# Fitting a minibinder around a phenylalanine on RcsA

A phenylalanine projects from a helix near the N-terminus of RcsA, a transcriptional regulator from Yersiniaceae. That ring and the surface beside it form the site for a 79-residue minibinder. All structures and binding effects described here come from a model, and none is an experimental result.

Target sequence: MSAIIVDQCHFTRLALLTTLLEMSQPSQDVLAVKTLADLHDNMALVQPQVVFINEACFCRQPESATRLRQMIAAAPQVQFVIFIDREPLHYREFVAIGPNIVLLPKTARPHTLRPFLALACPEHAVAPPAAPLSLSASEHRVLAMWMAGQPTPAISARLNIHRKTVSLYKGNIKRKVGSQSKQVIHHVARLVEQLTNGIPIQPR

Starting binder: GKTALERLYDYINNSPLKEELIILMWMIEGPAEAKDIEGLERIVKIFKKLLPLLNKEEREGLEGIIKILEEEIERLKAQ

Predicted structure:
Amino acid sequence: MSAIIVDQCHFTRLALLTTLLEMSQPSQDVLAVKTLADLHDNMALVQPQVVFINEACFCRQPESATRLRQMIAAAPQVQFVIFIDREPLHYREFVAIGPNIVLLPKTARPHTLRPFLALACPEHAVAPPAAPLSLSASEHRVLAMWMAGQPTPAISARLNIHRKTVSLYKGNIKRKVGSQSKQVIHHVARLVEQLTNGIPIQPR
Amino acid sequence: GKTALERLYDYINNSPLKEELIILMWMIEGPAEAKDIEGLERIVKIFKKLLPLLNKEEREGLEGIIKILEEEIERLKAQ
Repeated sequence: MSAIIVDQCHFTRLALLTTLLEMSQPSQDVLAVKTLADLHDNMALVQPQVVFINEACFCRQPESATRLRQMIAAAPQVQFVIFIDREPLHYREFVAIGPNIVLLPKTARPHTLRPFLALACPEHAVAPPAAPLSLSASEHRVLAMWMAGQPTPAISARLNIHRKTVSLYKGNIKRKVGSQSKQVIHHVARLVEQLTNGIPIQPR
Repeated sequence: GKTALERLYDYINNSPLKEELIILMWMIEGPAEAKDIEGLERIVKIFKKLLPLLNKEEREGLEGIIKILEEEIERLKAQ
């Protein structure tokens, strides 16, 4: 039963470490480190069930993002919780971007955080995380063009579909991400590209 | 009056270190809601042990939180 916390902020490491030790059985392997390199060096020793990591540890360094993506792919049994600094989601408290990857704002309330903390303590059974974000093929095409800055009329013309249909797909993407903000959706899409093989296409 | 939690959120939201300090509410909110004097005292001790590791701005930010917690502890003991 174990966790690793990866954040340069003294307060984040203190808050999570203290909370985990108060919830955990004695003799738990809970480790707080500052860097992705320290996470890499400690993964095999600690064998964590959950990893909390600040996006600042990788988001501006392509080599770090690639390394984290590889670590996540190699550890499908480990839940990764990525703390993001963007505005909170409008109508969901976190977003799952892969089978073992969730995004969580640092402004999340304690009750939202608790199920993820409980993963370090298997005796405190919790419901599984929400199903990962997935898009239809049409939603994928609209998202790509929308994030590249194309307005609805241009998307409509390029995909040869009605403008009303483009707006419907944008609405579906907003609902699935949980945000009305283009900037938040762009940020989530970028994290998906950095950490996964892309948003899965829904079968049919 | 404001509750201790309202005072803490007001203090943090007006701090230049808002984004760093807000995380500490993950430790504080439960004990504060429960009026858990011993829990709050443990948190204050932990925060005071962190102070020497902090730069001047971080120390001042955390000291404000400690002050609010100590005032709430004294208020609860007086009841």

The binder's second helix runs across the site, from the target's F11 to its P110, while the third and fourth helices add side chains near F11. Each mutant is made from, and compared with, the best design so far, called the incumbent.

## The rim around the target's F11

What does E20T do in the binder's second helix?

Prediction: Binding stays about the same. Glutamate lies against the target's C9 and F11, whereas the shorter threonine reaches only F11. Other contacts shift too, including a new hydrogen bond from binder Y9 to target R109, which may offset the loss. The starting design remains the incumbent.

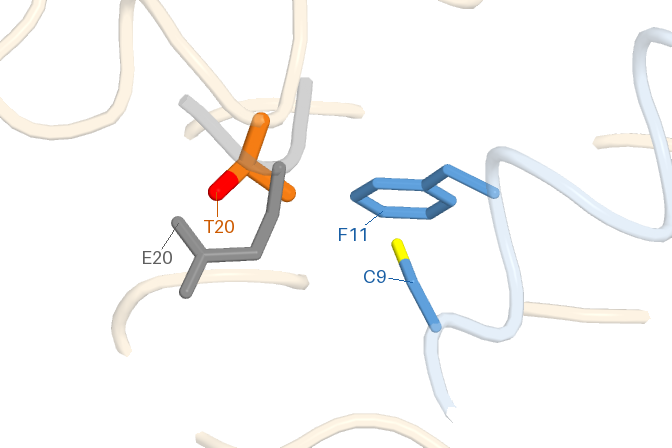
E20T beside the target's C9 and F11, with the old side chain gray, the new one orange and target residues blue. These views use one predicted model apiece and draw its polar contacts as dashes; only those that persist from model to model count as bonds in the text.

How does the binder fare with L21Y in the second helix and L54A in a loop?

Prediction: This mutant is a poorer predicted binder. Tyrosine still meets the target's F11, but alanine gives up the leucine's contacts with target H10 and F11. Lost nonpolar cover is a plausible cause, though the swaps are not tested separately.

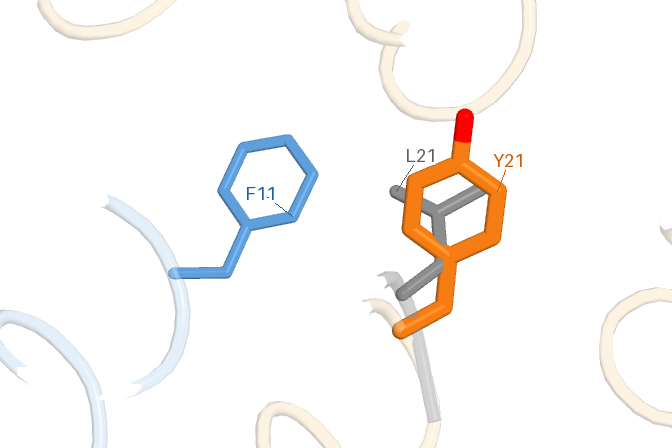
L21Y next to the target's F11.

What about E58D, in the fourth helix?

Prediction: The mutant is about as likely to bind, by the model, and the incumbent stays. Aspartate keeps the charge and, although one carbon shorter, still rests against the target's F11.

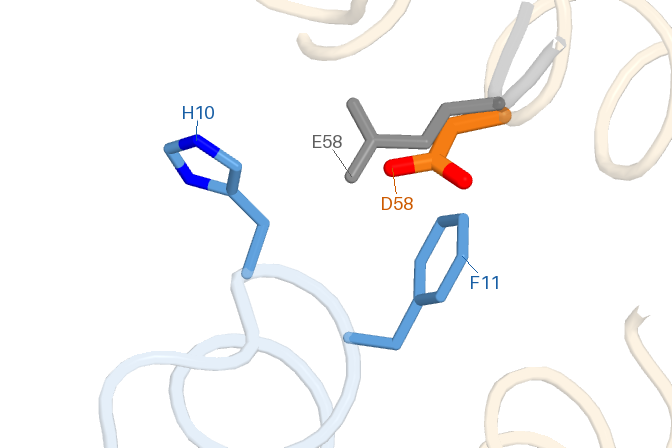
E58D with the target's H10 and F11.

## Along the target helix, from F11 to T18

What happens when L21A and L24F are combined in the second helix?

Prediction: The pair is predicted to bind worse. Both leucines originally touch the target's F11, and the model cannot place the mutant with confidence. A gap at one position or crowding at the other could be responsible.

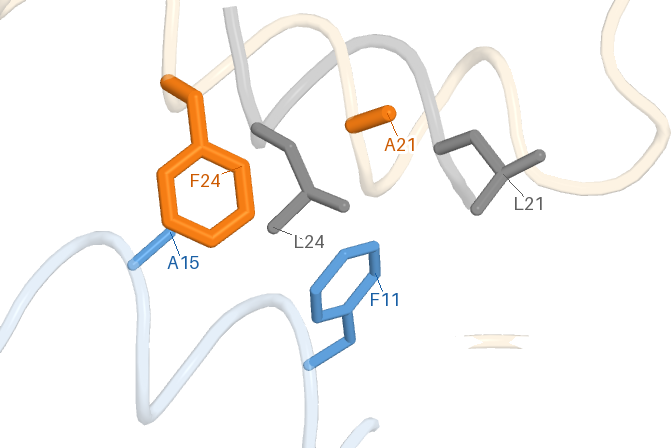
L24F and L21A near the target's F11 and A15.

How do M27F in the second helix and I46Q in the third affect binding?

Prediction: They make a far poorer predicted binder. In the incumbent, M27 lies across the target's L14, A15 and T18, and I46 also meets that L14. No reliable pose emerges for the mutant. A rigid ring may fit badly where flexible methionine sat, but glutamine could share the blame.

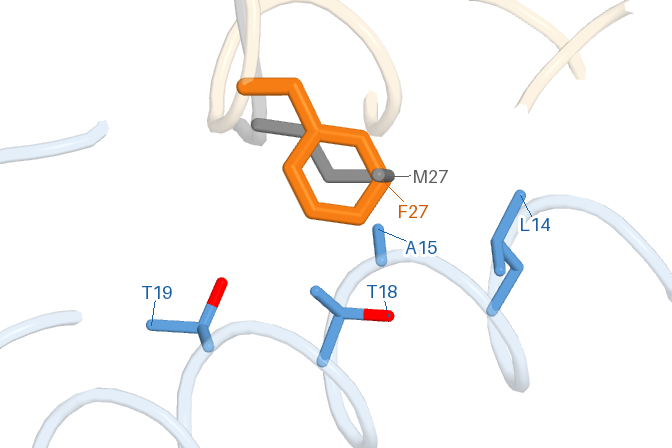
M27F with the target's L14, A15, T18 and T19.

What does L24S do alone?

Prediction: The mutant is far less likely to bind, by the model. The binder's L24 normally presses against the target's F11, and with serine there the complex has no dependable arrangement. A small polar group probably cannot replace the hydrocarbon surface that leucine offers the ring.

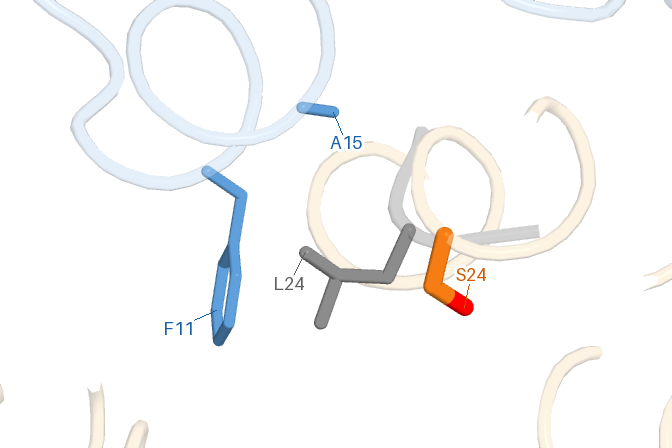
L24S beside the target's F11 and A15.

What follows from I22Y and I46F, in the second and third helices?

Prediction: Predicted binding is far worse. The binder's I22 only grazes the target's K106, while its I46 sits against target L14. The two aromatic replacements may be too bulky, but the mutant's placement is too uncertain to show where the trouble lies.

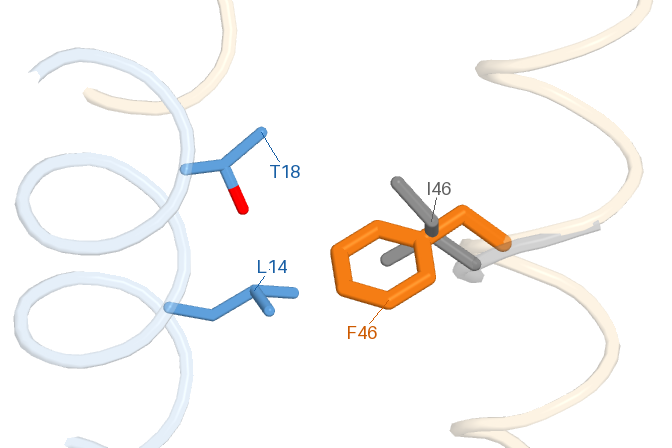
I46F near the target's L14 and T18.

How does L62W play out in the fourth helix?

Prediction: This mutant is predicted to bind far worse. Leucine here touches the target's F11, and the tryptophan version has no trustworthy pose. The much larger side chain likely overfills the space beside the ring. The incumbent is still the starting design.

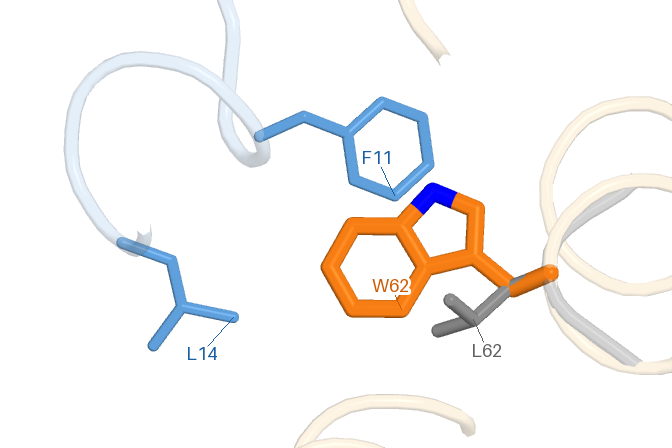
L62W, laid onto the earlier design's pose, with the target's F11 and L14.

## Beside the target's T12, D85 and K106

What comes of pairing I23Q in the second helix with I46S in the third?

Prediction: The mutant is predicted to bind better, and both swaps enter the incumbent. Glutamine keeps isoleucine's contacts with the target's T12 and K106 and adds a hydrogen bond to T12. Serine all but lets go of target L14, while binder W26 gains contact with target A15.

An amide plausibly suits the neighboring threonine hydroxyl, though neither swap can be credited alone. The result also suggests that binder position 46 does not need a large nonpolar side chain.

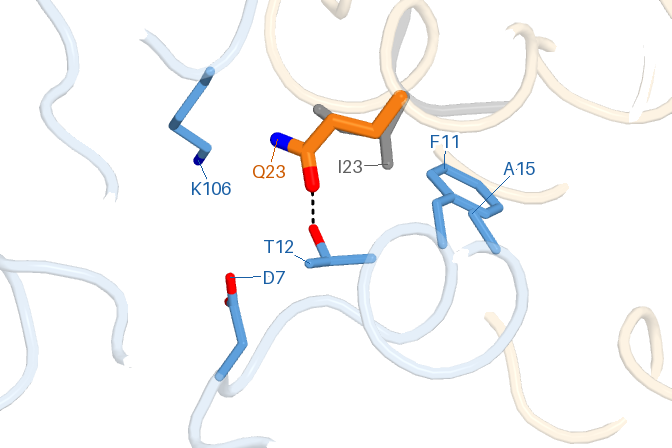
I23Q among the target's D7, F11, T12, A15 and K106.

What does E19M do, one turn earlier on the second helix?

Prediction: It gives a better predicted binder and is carried forward. Glutamate puts a negative charge close to the target's D85, which is also negative. Methionine is neutral and settles against target D85 and T107, so the gain probably comes from trading repulsion for packing.

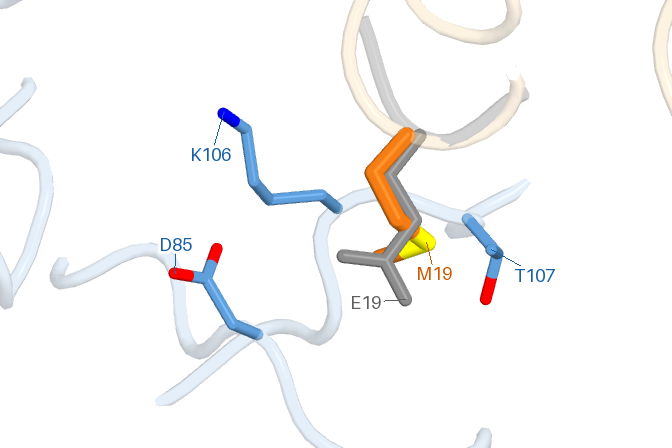
E19M with the target's D85, K106 and T107.

## The pocket by the target's P110, and the F11 rim

How does the new incumbent respond to W26Y in the second helix and E58I in the fourth?

Prediction: It becomes far less likely to bind, by the model. Tryptophan sits among the target's L16, F83, P110 and L113 and hydrogen bonds to the backbone of target A108. Tyrosine keeps most of this and adds a backbone hydrogen bond to target T19, but no longer reaches F83.

Isoleucine at 58 still touches the target's F11, while binder E20 loses target C9 and F11, and binder L54 loses target H10. An underfilled pocket is a reasonable explanation, although a loosened rim could matter as well.

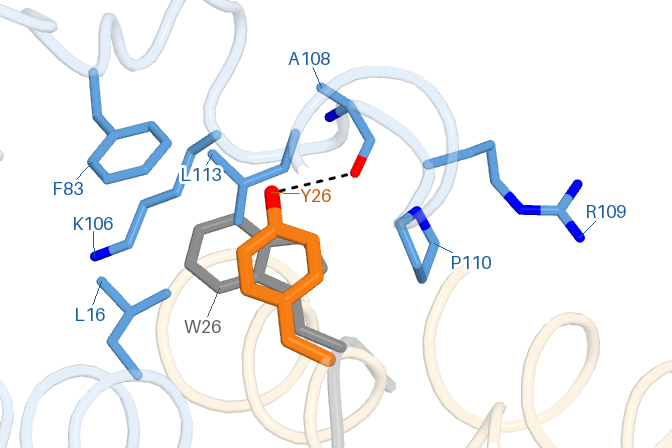
W26Y among the target's L16, F83, K106, A108, R109, P110 and L113.

What is the effect of L21N together with E58M?

Prediction: The result is a far poorer predicted binder. Methionine preserves position 58's contact with the target's F11, but asparagine scarcely reaches the ring that leucine leaned on, and binder E20 loses it too. Thinner packing around F11 may explain the drop, with each swap's share unknown.

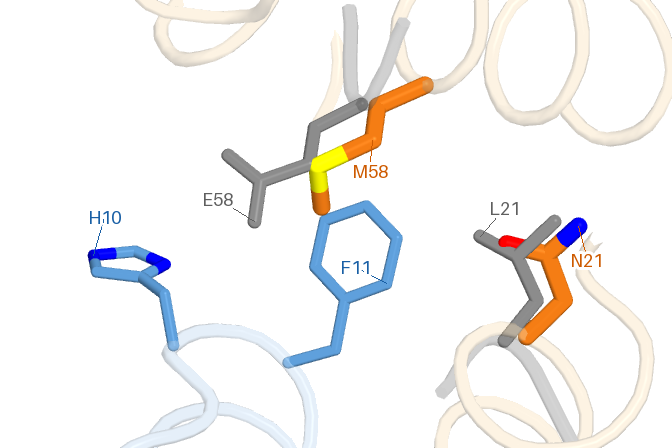
E58M and L21N beside the target's H10 and F11.

What about E29I in the second helix with L62M in the fourth?

Prediction: This pair is predicted to bind worse. Binder position 29 touches the target's P110 before and after, and position 62 likewise stays on target F11. The contacts do not explain the difference.

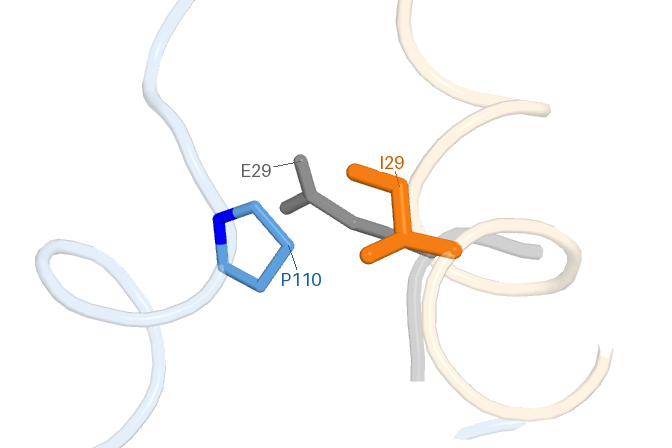
E29I next to the target's P110.

How does E58G compare with the incumbent?

Prediction: By the model, it is less likely to bind. Glycine has no side chain, and the contact with the target's F11 nearly vanishes. Since aspartate is tolerated here, the likely costs are the missing surface and glycine's tendency to loosen a helix.

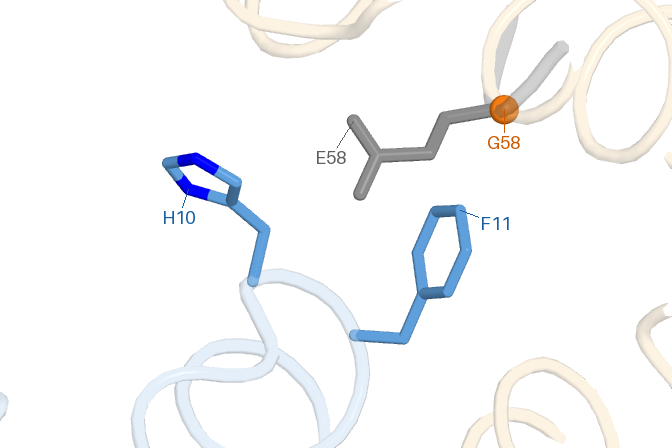
E58G with the target's H10 and F11.

## The middle of the binder's second helix

What happens with L24M and M27W together?

Prediction: The mutant is predicted to bind far worse. The incumbent's L24 covers the target's F11, and its M27 spans target L14, A15 and T18. The model finds no convincing placement after the swaps. Both mutants with an aromatic residue at 27 fare badly, which hints at limited room, but each carries a second change.

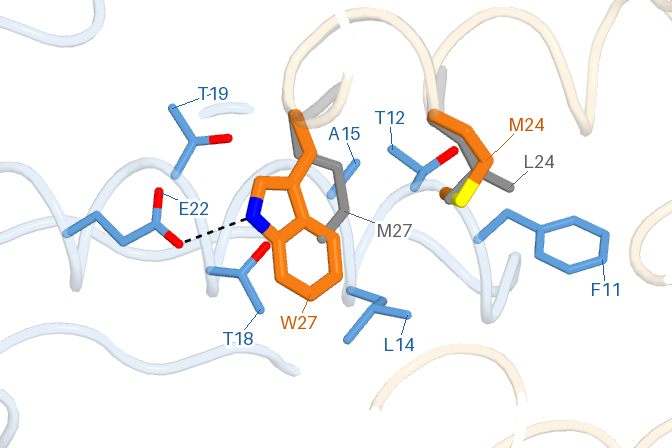
M27W and L24M with the target's F11, T12, L14, A15, T18, T19 and E22.

What does Q23P do?

Prediction: It yields a better predicted binder, which becomes the incumbent. Glutamine's hydrogen bonds, by now to both the target's T12 and the backbone of its K106, disappear, but proline stays in contact with both residues. The binder's I22 and W26 also gain contact with K106.

Proline often disrupts a helix because it lacks a backbone NH. Here its compact ring may let its neighbors move closer to the target, outweighing the lost hydrogen bonds.

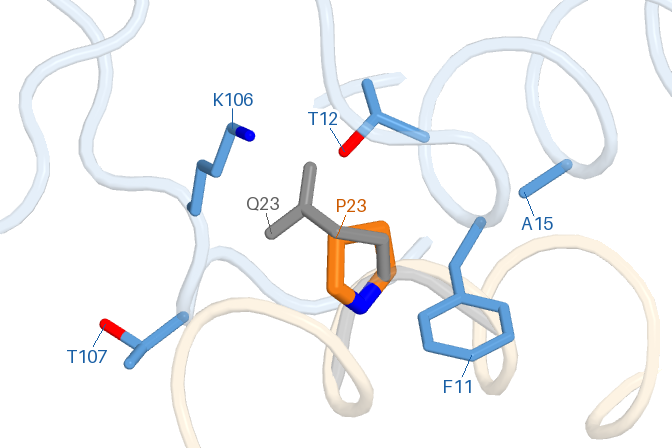
Q23P among the target's F11, T12, A15, K106 and T107.

## The whole interface

The best design of the series differs from the start by E19M, I23P (by way of glutamine) and I46S. It is predicted to bind far better than the starting design, and its interface is modelled with confidence.

Final binder: GKTALERLYDYINNSPLKMELIPLMWMIEGPAEAKDIEGLERIVKSFKKLLPLLNKEEREGLEGIIKILEEEIERLKAQ

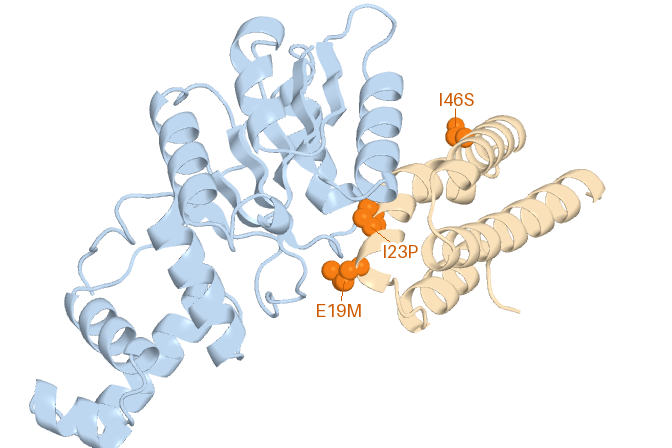
The final complex, with the target pale blue, the binder pale orange and side chains that differ from the start as orange spheres.

The predictions favor a close nonpolar collar around the target's F11, built from binder leucines 21, 24, 50, 54 and 62. The clearest evidence is at 24 and 62, where single swaps to serine and tryptophan, respectively, are very costly. The rim is more forgiving, accepting threonine at 20 and aspartate at 58, though not glycine at 58.

Along the binder's second helix, they favor tryptophan at 26, reaching the target's F83, and flexible methionine at 27, although both preferences rest on paired swaps. Position 19 does better with neutral methionine than with an acid beside the target's D85, and proline is the best residue tried at 23. The final model also sets binder Y9 against target R109 and pairs binder K18 with target E87 in a salt bridge, but no swap tests either position.

What the predictions argue against is a negative charge near the target's D85, small or polar replacements for the collar leucines, and added aromatic bulk against the target helix that carries F11 and L14.